Researcher: The target is a DUF2007 domain-containing protein from an Acidobacteriota bacterium: MVNPEMTPILKTNDQGLLAVIESVLKGAEIPYFIRGAEAASLMPVNATIVVPAQFADAAKALLKETQEVHKSAES

The starting design is an 89-residue minibinder: SEQWFMLPVTEEQKDKLVDVFGKKSTLKKILRELKKKGVDTDNIEIEAHPMSSKWFGFYVILKEGYELSKEEVEIIQNILKKHVDKVLN

The two are predicted to dock like this:
């Protein structure tokens, strides 16, 4: 059992982006938590995705690729 | 602020932990044990969450301005491990 430091990797109110990022992190088996997910689904307030610091670089790389695809799909 | 206590799990272990630690009564029991060991449980809450297919975690939420001492962190980690071991063994 470990007690890691958690790093925020994304702060957004875009529910489509949150869903895609969650799916990508699950597929990569990266542990994550979404602060404020329920409030953000009901109100125009941000949710924050956090991951353990040791996974932060891998998570950010996946996030960058995912955001590029998500932006292309919206345009 | 917050503290996280996490462990790697198999899918089967994750399902068992979700079943047990998803109950508020289980978490309340853990908090009572922590209080008995000297942890200031009036300033914390505990949630348990699957974090991926391979990880399970305990989310320890701290009241504003409260920080866990190193001793308190060790007590929490040991008690959580004890309860996890009972479920998985």
């Amino acid at each position: 059992m470990v007690n890691p430091e958690m790093t925020p990797i994304l702060k957004t109110n875009d529910q489509g982006l949150l869903a895609v990022i969650e799916s990508v992190l699950k597929g990569a088996e990266i542990p994550y938590f979404i602060r404020g997910a329920e409030a953000a689904s009901l109100m125009p307030v941000n949710a924050t995705i956090v991951v353990p610091a040791q996974f932060a670089d891998a998570a950010k790389a996946l996030l960058k690729e995912t955001q590029e695809v998500h932006k292309s799909a919206e345009s | 602020s917050e503290q996280w206590f996490m462990l790697p799990v198999t899918e089967e272990q994750k399902d068992k932990l979700v079943d047990v630690f998803g109950k508020k009564s289980t978490l309340k029991k853990i908090l009572r044990e922590l209080k008995k060991k000297g942890v200031d449980t009036d300033n914390i809450e505990i949630e348990a969450h699957p974090m991926s297919s391979k990880w399970f975690g305990f989310y320890v939420i701290l009241k504003e301005g409260y920080e866990l001492s190193k001793e308190e962190v060790e007590i929490i980690q040991n008690i959580l491990k004890k309860h996890v071991d009972k479920v998985l063994n």

Where do they meet?

Modeller: The binder covers the target's N-terminal residues, Met1 to Met6, and the stretch from Glu29 to Arg35, along with Pro52 and Phe55. All structures and outcomes here are computed, with no experiment behind them. Mutated residues are always the binder's, and the partners they touch are the target's.

Researcher: Take arginine in place of Gln3, which hydrogen-bonds to Asn3, and isoleucine in place of His49, which rests on Phe33.

Modeller: Predicted affinity is about level, so the starting design remains the baseline. Both replacements keep those contacts, though binder Met51 loses its backbone hydrogen bond to Tyr32.

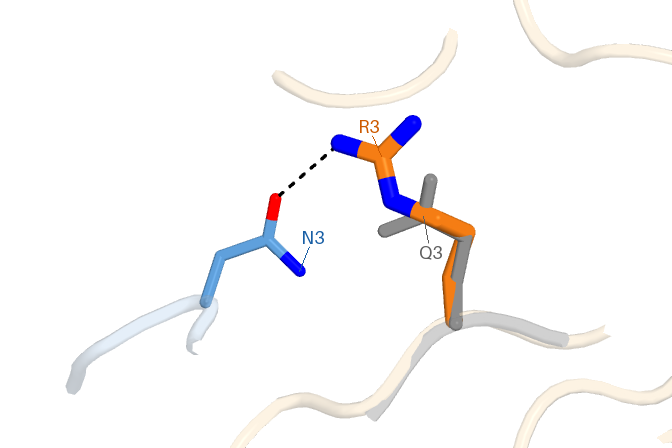
Arginine in place of Gln3 beside target Asn3, with the old side chain gray, the new one orange and the target blue. Dashes in these pictures mark polar contacts in a single prediction; only those that persist from model to model count as bonds in the text.

Researcher: What about glutamine in place of Pro8, alanine in place of Thr26, isoleucine in place of Val73 and aspartate in place of Gln77? The first two lack steady contacts, Val73 grazes Asn3, and Gln77 packs against Met1 and hydrogen-bonds to its backbone.

Modeller: The predicted effect is neutral, and the baseline stays. Asp77 keeps the hydrogen bond but loses the packing, plausibly because it is shorter.

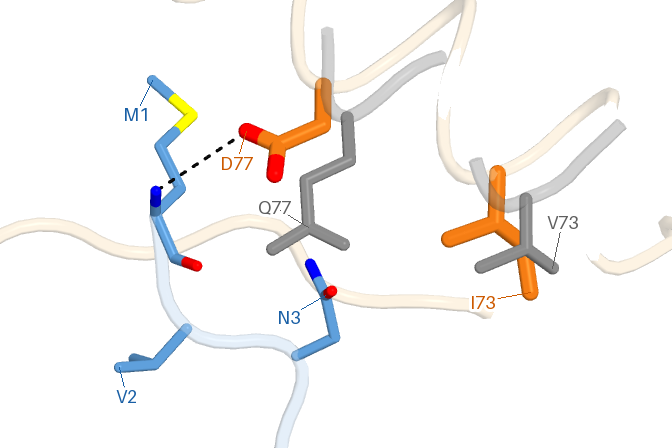
Aspartate in place of Gln77 and isoleucine in place of Val73, near target Met1, Val2 and Asn3.

Researcher: And asparagine in place of Gln3, glutamate in place of Lys28, leucine in place of Met51 and tyrosine in place of Trp55? Gln3 bonds to Asn3, Lys28 has no regular partner, Met51 lies on Pro31 and Tyr32, and Trp55 on Pro31 and Phe55.

Modeller: This mutant is predicted to bind much like the baseline and is set aside. Leu51 still covers Pro31 and Tyr55 keeps both partners, so similar side chains seem to suffice, even as position 3 loses its hydrogen bond.

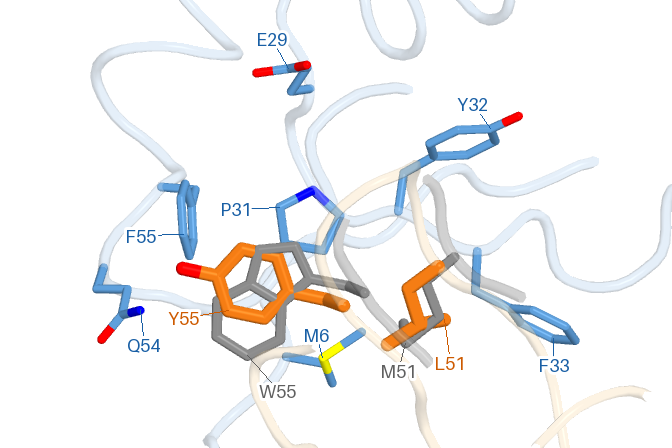
Leucine in place of Met51 and tyrosine in place of Trp55, around target Pro31, Tyr32 and Phe55.

Researcher: Consider serine in place of Gln3, isoleucine in place of Phe5, methionine in place of Gln77 and glutamine in place of Lys81. Gln3 and Phe5 meet Asn3, Phe5 and Gln77 meet Met1, and Lys81 brushes Met1.

Modeller: Predicted affinity holds steady, as does the baseline. Ile5, Met77 and Gln81 all press on Met1, perhaps offsetting the hydrogen bonds lost at positions 3 and 77.

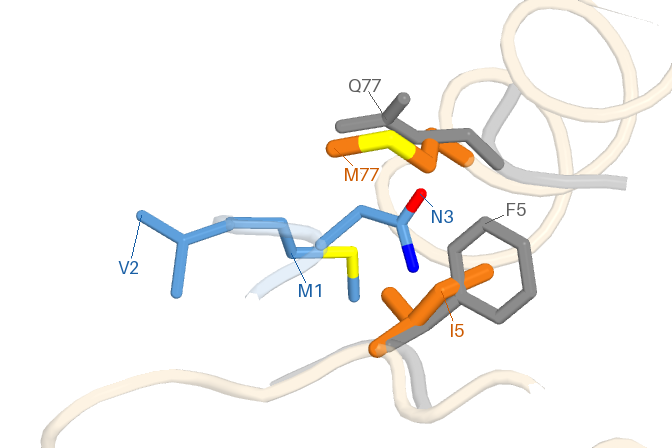
Methionine in place of Gln77 and isoleucine in place of Phe5, beside target Met1, Val2 and Asn3.

Researcher: What of phenylalanine in place of Trp4 and histidine in place of Met6? Trp4 lies against the target's Met6 and Phe33. The binder's Met6 touches Pro4, Pro31 and Pro52, and its backbone pairs with Val2.

Modeller: Predicted affinity falls, and the mutant is dropped. Its placement is too uncertain to read contacts from. A polar ring may suit those prolines poorly, but the mutations aren't separated here.

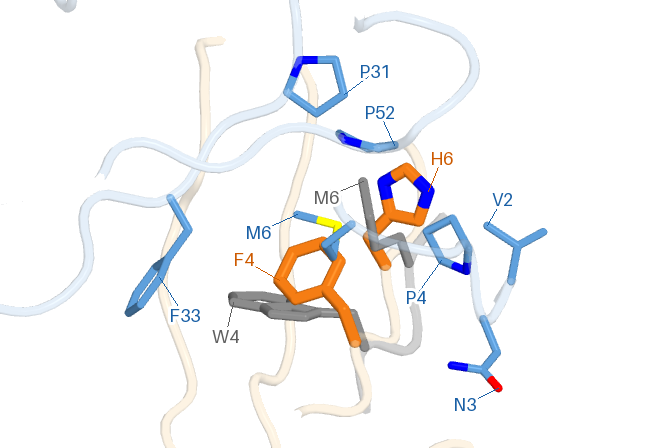
Histidine in place of Met6 and phenylalanine in place of Trp4, with target Pro4, Pro31, Phe33 and Pro52.

Researcher: How about alanine in place of Lys63, a loop residue with no lasting target contact?

Modeller: The predicted effect is neutral, so nothing carries forward. The alanine likewise stays clear of the interface.

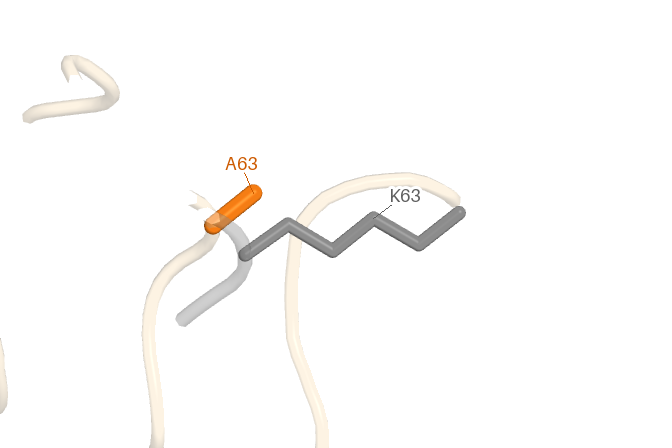
Alanine in place of Lys63, with no target residue near enough to draw.

Researcher: Take phenylalanine in place of Met6, tryptophan in place of Lys54, arginine in place of Gln77 and methionine in place of Leu80. Met6 sits among the prolines, Lys54 touches Glu29, and the other two touch Met1.

Modeller: This mutant is predicted to bind far worse and is discarded. No reliable arrangement emerges. A ring at position 6 is again a suspect, though any of these mutations could contribute.

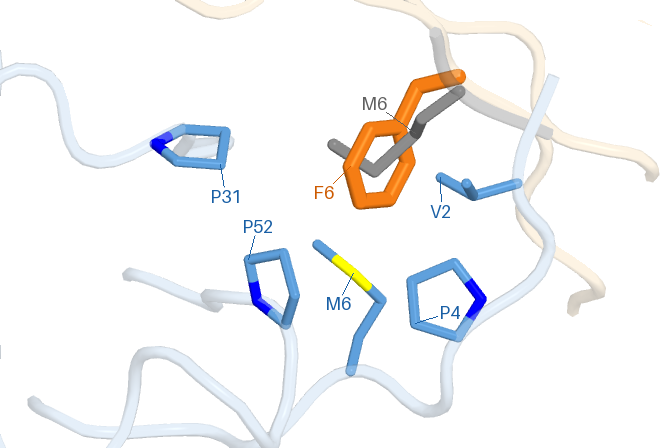
Phenylalanine in place of Met6, near target Pro4, Pro31 and Pro52.

Researcher: Now glutamate in place of Gln3, isoleucine in place of Met6, proline in place of Ser53 and isoleucine in place of Val73? Gln3 bonds to Asn3, Met6 meets the prolines, Ser53 hydrogen-bonds to Glu29, and Val73 skims Asn3.

Modeller: Predicted affinity rises, making this the baseline. Glu3 keeps its bond, and Ile6 exchanges packing on Pro31 for Val2. Pro53 rests on Lys26, while binder Trp55 gains a hydrogen bond to Glu29's backbone. A compact hydrophobic group and a stiffer loop might both help, but neither can be singled out.

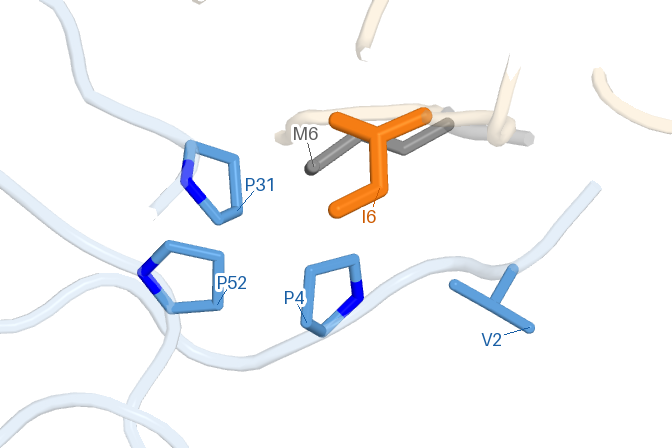
Isoleucine in place of Met6, among target Val2, Pro4, Pro31 and Pro52.

Researcher: What about tyrosine in place of Trp4 and isoleucine in place of Tyr59, both of which lean on Phe33?

Modeller: Predicted affinity hardly moves, and the baseline stands. Both still reach Phe33, which apparently accepts varied nonpolar surfaces.

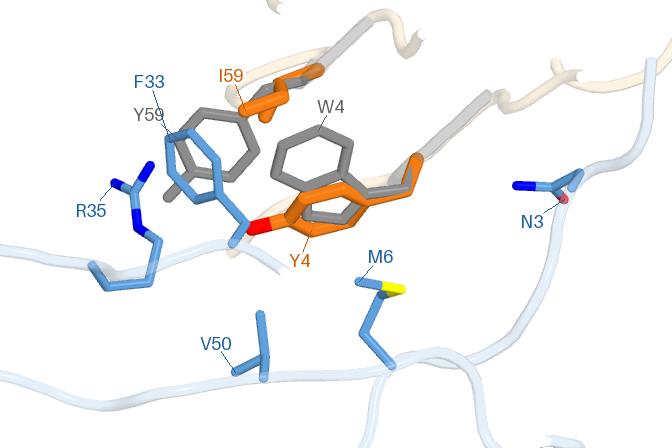
Tyrosine in place of Trp4 and isoleucine in place of Tyr59, around target Met6 and Phe33.

Researcher: And tryptophan in place of Phe5, which packs against Met1 and Asn3?

Modeller: The predicted effect is neutral, so Phe5 stays. The larger ring keeps the same partners, while binder Val84 gains packing on Met1 and Gln77 loses it, possibly an even trade.

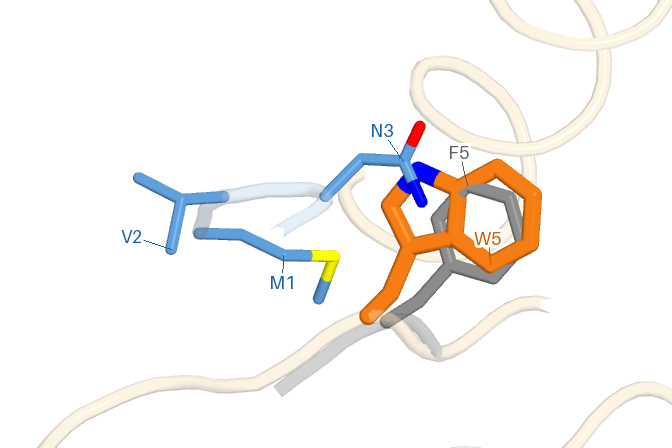
Tryptophan in place of Phe5, beside target Met1 and Asn3.

Researcher: Suppose we have arginine in place of Lys81, which only grazes Met1?

Modeller: That mutant is predicted to bind about equally and isn't kept. Arginine preserves the charge and remains just as peripheral.

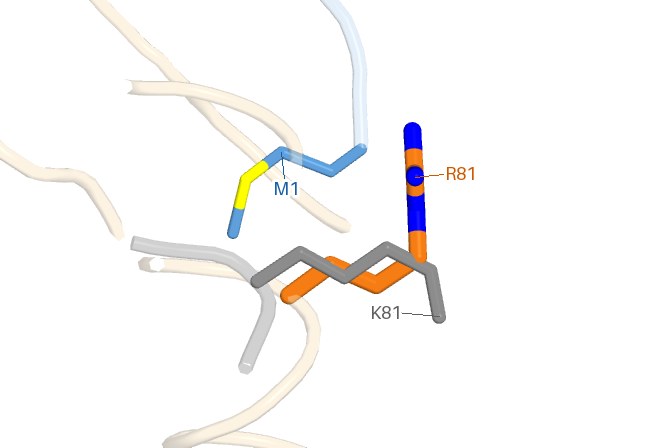
Arginine in place of Lys81, near target Met1.

Researcher: What does arginine in place of Tyr59, on Phe33, do?

Modeller: The predicted effect is positive, and Arg59 joins the baseline. It still packs on Phe33, and a cation against an aromatic ring can be favorable. Yet it also approaches the positively charged Arg35, so the contacts don't fully explain the gain.

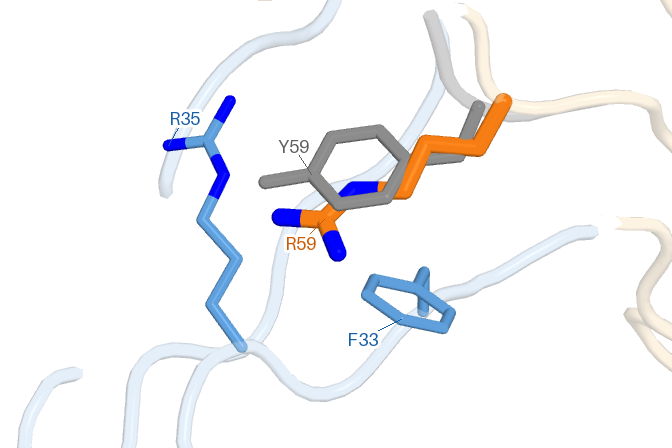
Arginine in place of Tyr59, beside target Phe33 and Arg35.

Researcher: How about lysine in place of Pro8, which has no steady partner, and glycine in place of Ser52, which now touches Tyr32?

Modeller: Predicted affinity rises, and both carry forward. Lys8 finds no consistent partner, Gly52 scarcely reaches Tyr32, and binder Met51 loses its backbone bond to Tyr32. Added backbone freedom might help, but the contacts offer no explanation.

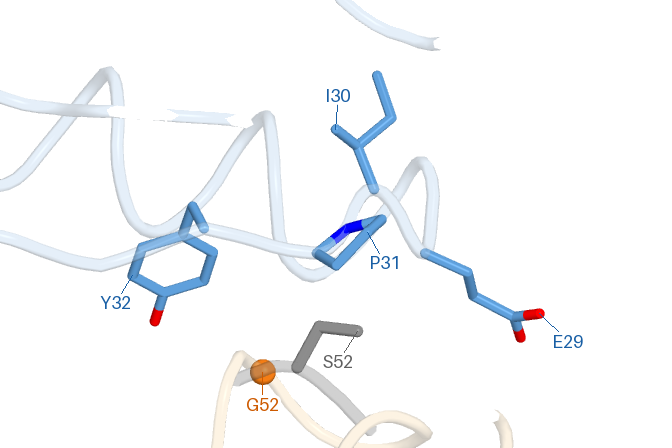
Glycine in place of Ser52, alongside target Glu29 through Tyr32.

Researcher: And arginine in place of Met51, which covers Pro31 and Tyr32?

Modeller: The predicted effect is strongly negative, so Met51 stays. The binder shifts, with Arg51 forming a salt bridge to Glu22 and touching Ile34. Binder Ile6 leaves Pro52, and Lys54 and Trp55 lose contacts with Glu29. The charge probably suits the original nonpolar patch poorly.

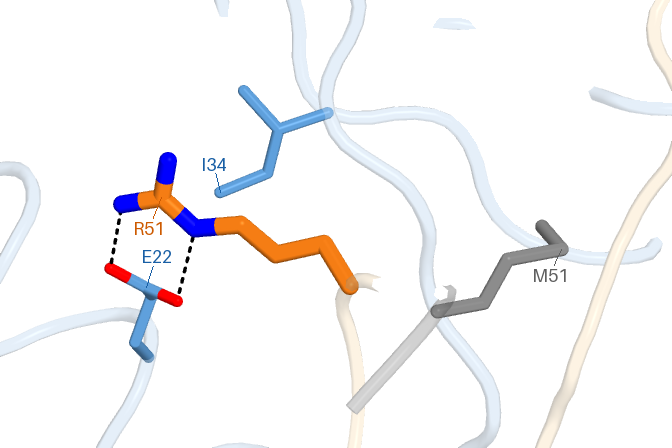
Arginine in place of Met51 near target Glu22 and Ile34, with the old binder laid onto the new pose.

Researcher: Consider isoleucine in place of that same Met51, with tryptophan in place of Pro53, which rests on Lys26.

Modeller: The pair is predicted to bind worse and is dropped. Both keep their partners and Ile51 adds Phe33, but a salt bridge from binder Lys54 to Glu29 disappears. Either mutation might disturb that loop.

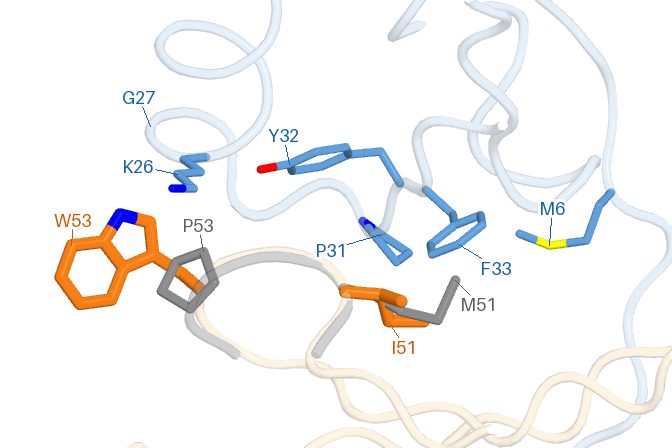
Isoleucine in place of Met51 and tryptophan in place of Pro53, with target Lys26, Pro31, Tyr32 and Phe33.

Researcher: What about methionine in place of Ile6 and tyrosine in place of Arg59, restoring the starting residues? Ile6 touches Val2, Pro4 and Pro52, and Arg59 touches Phe33.

Modeller: Predicted affinity falls sharply, so the baseline holds. Position 6 trades packing on Val2 for Pro31, Tyr59 keeps Phe33, and binder Lys54 again loses its salt bridge. This fits Arg59's earlier benefit, though Ile6's share remains unresolved.

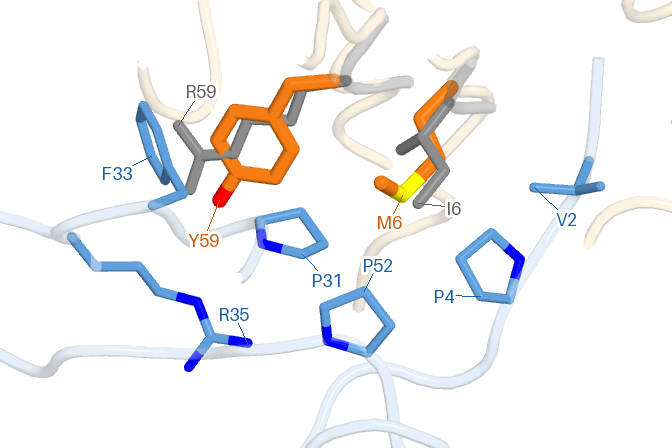
Methionine in place of Ile6 and tyrosine in place of Arg59, with target Val2, Pro31, Phe33 and Arg35.

Researcher: And phenylalanine in place of Trp4 alone, against the target's Met6 and Phe33?

Modeller: The predicted effect is neutral, and Trp4 stays. Phe4 keeps that packing and the backbone bond to Asn3. This points to histidine as the earlier problem, although the baseline has since changed.

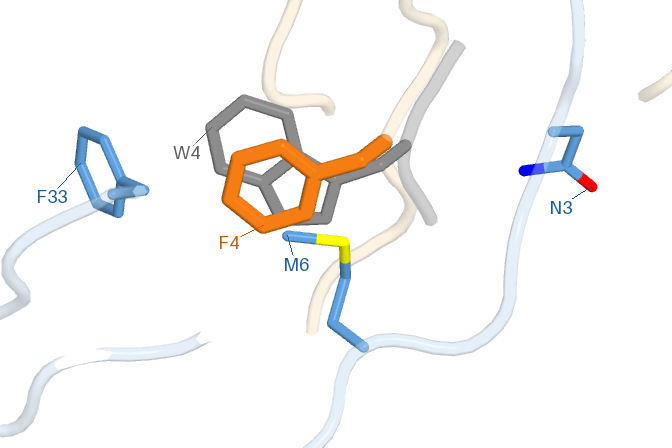
Phenylalanine in place of Trp4, with target Asn3, Met6 and Phe33.

Researcher: What of valine in place of Leu80, which packs against Met1?

Modeller: Predicted affinity is essentially unchanged, leaving the baseline intact. Valine still reaches Met1, so a smaller hydrophobic group seems enough.

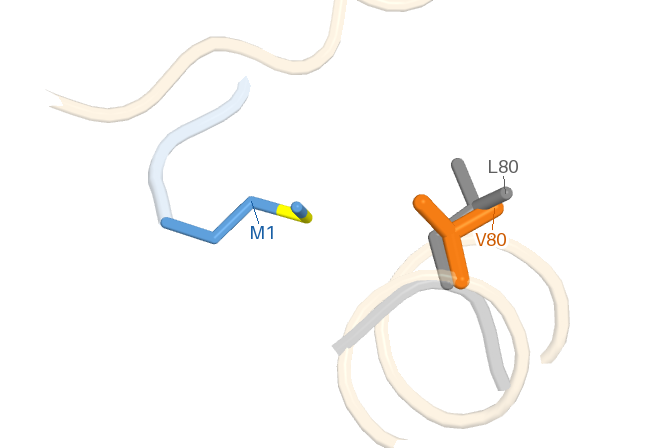
Valine in place of Leu80, beside target Met1.

Researcher: Which design comes out best overall?

Modeller: The one carrying Glu3, Ile6, Lys8, Gly52, Pro53, Arg59 and Ile73, predicted to bind far better than the start, with a confidently modelled interface: SEEWFILKVTEEQKDKLVDVFGKKSTLKKILRELKKKGVDTDNIEIEAHPMGPKWFGFRVILKEGYELSKEEIEIIQNILKKHVDKVLN

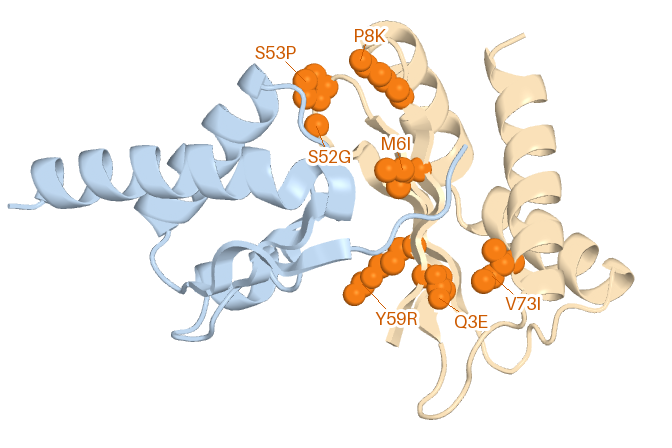
The final complex, target pale blue and binder pale orange, with side chains that differ from the start as orange spheres.

Researcher: So what does this target want from a binder?

Modeller: The predictions favor a binder strand that hydrogen-bonds along the target's Val2 and Asn3, with an aromatic at position 4 and an aliphatic residue such as isoleucine at 6. They favor nonpolar cover for Pro31 from methionine or leucine at 51 and an aromatic at 55, and arginine at 59 against Phe33. The best model also has Gly52 and Pro53 leading into Lys54, which pairs with the target's Glu29, and Lys8, whose role is unclear. Binder positions 5, 77 and 80 surround Met1 and tolerate some variety.

The clearest thing to avoid is arginine at 51. Rings at 6, and isoleucine at 51 with tryptophan at 53, also look unfavorable, though that evidence comes only from combined mutations.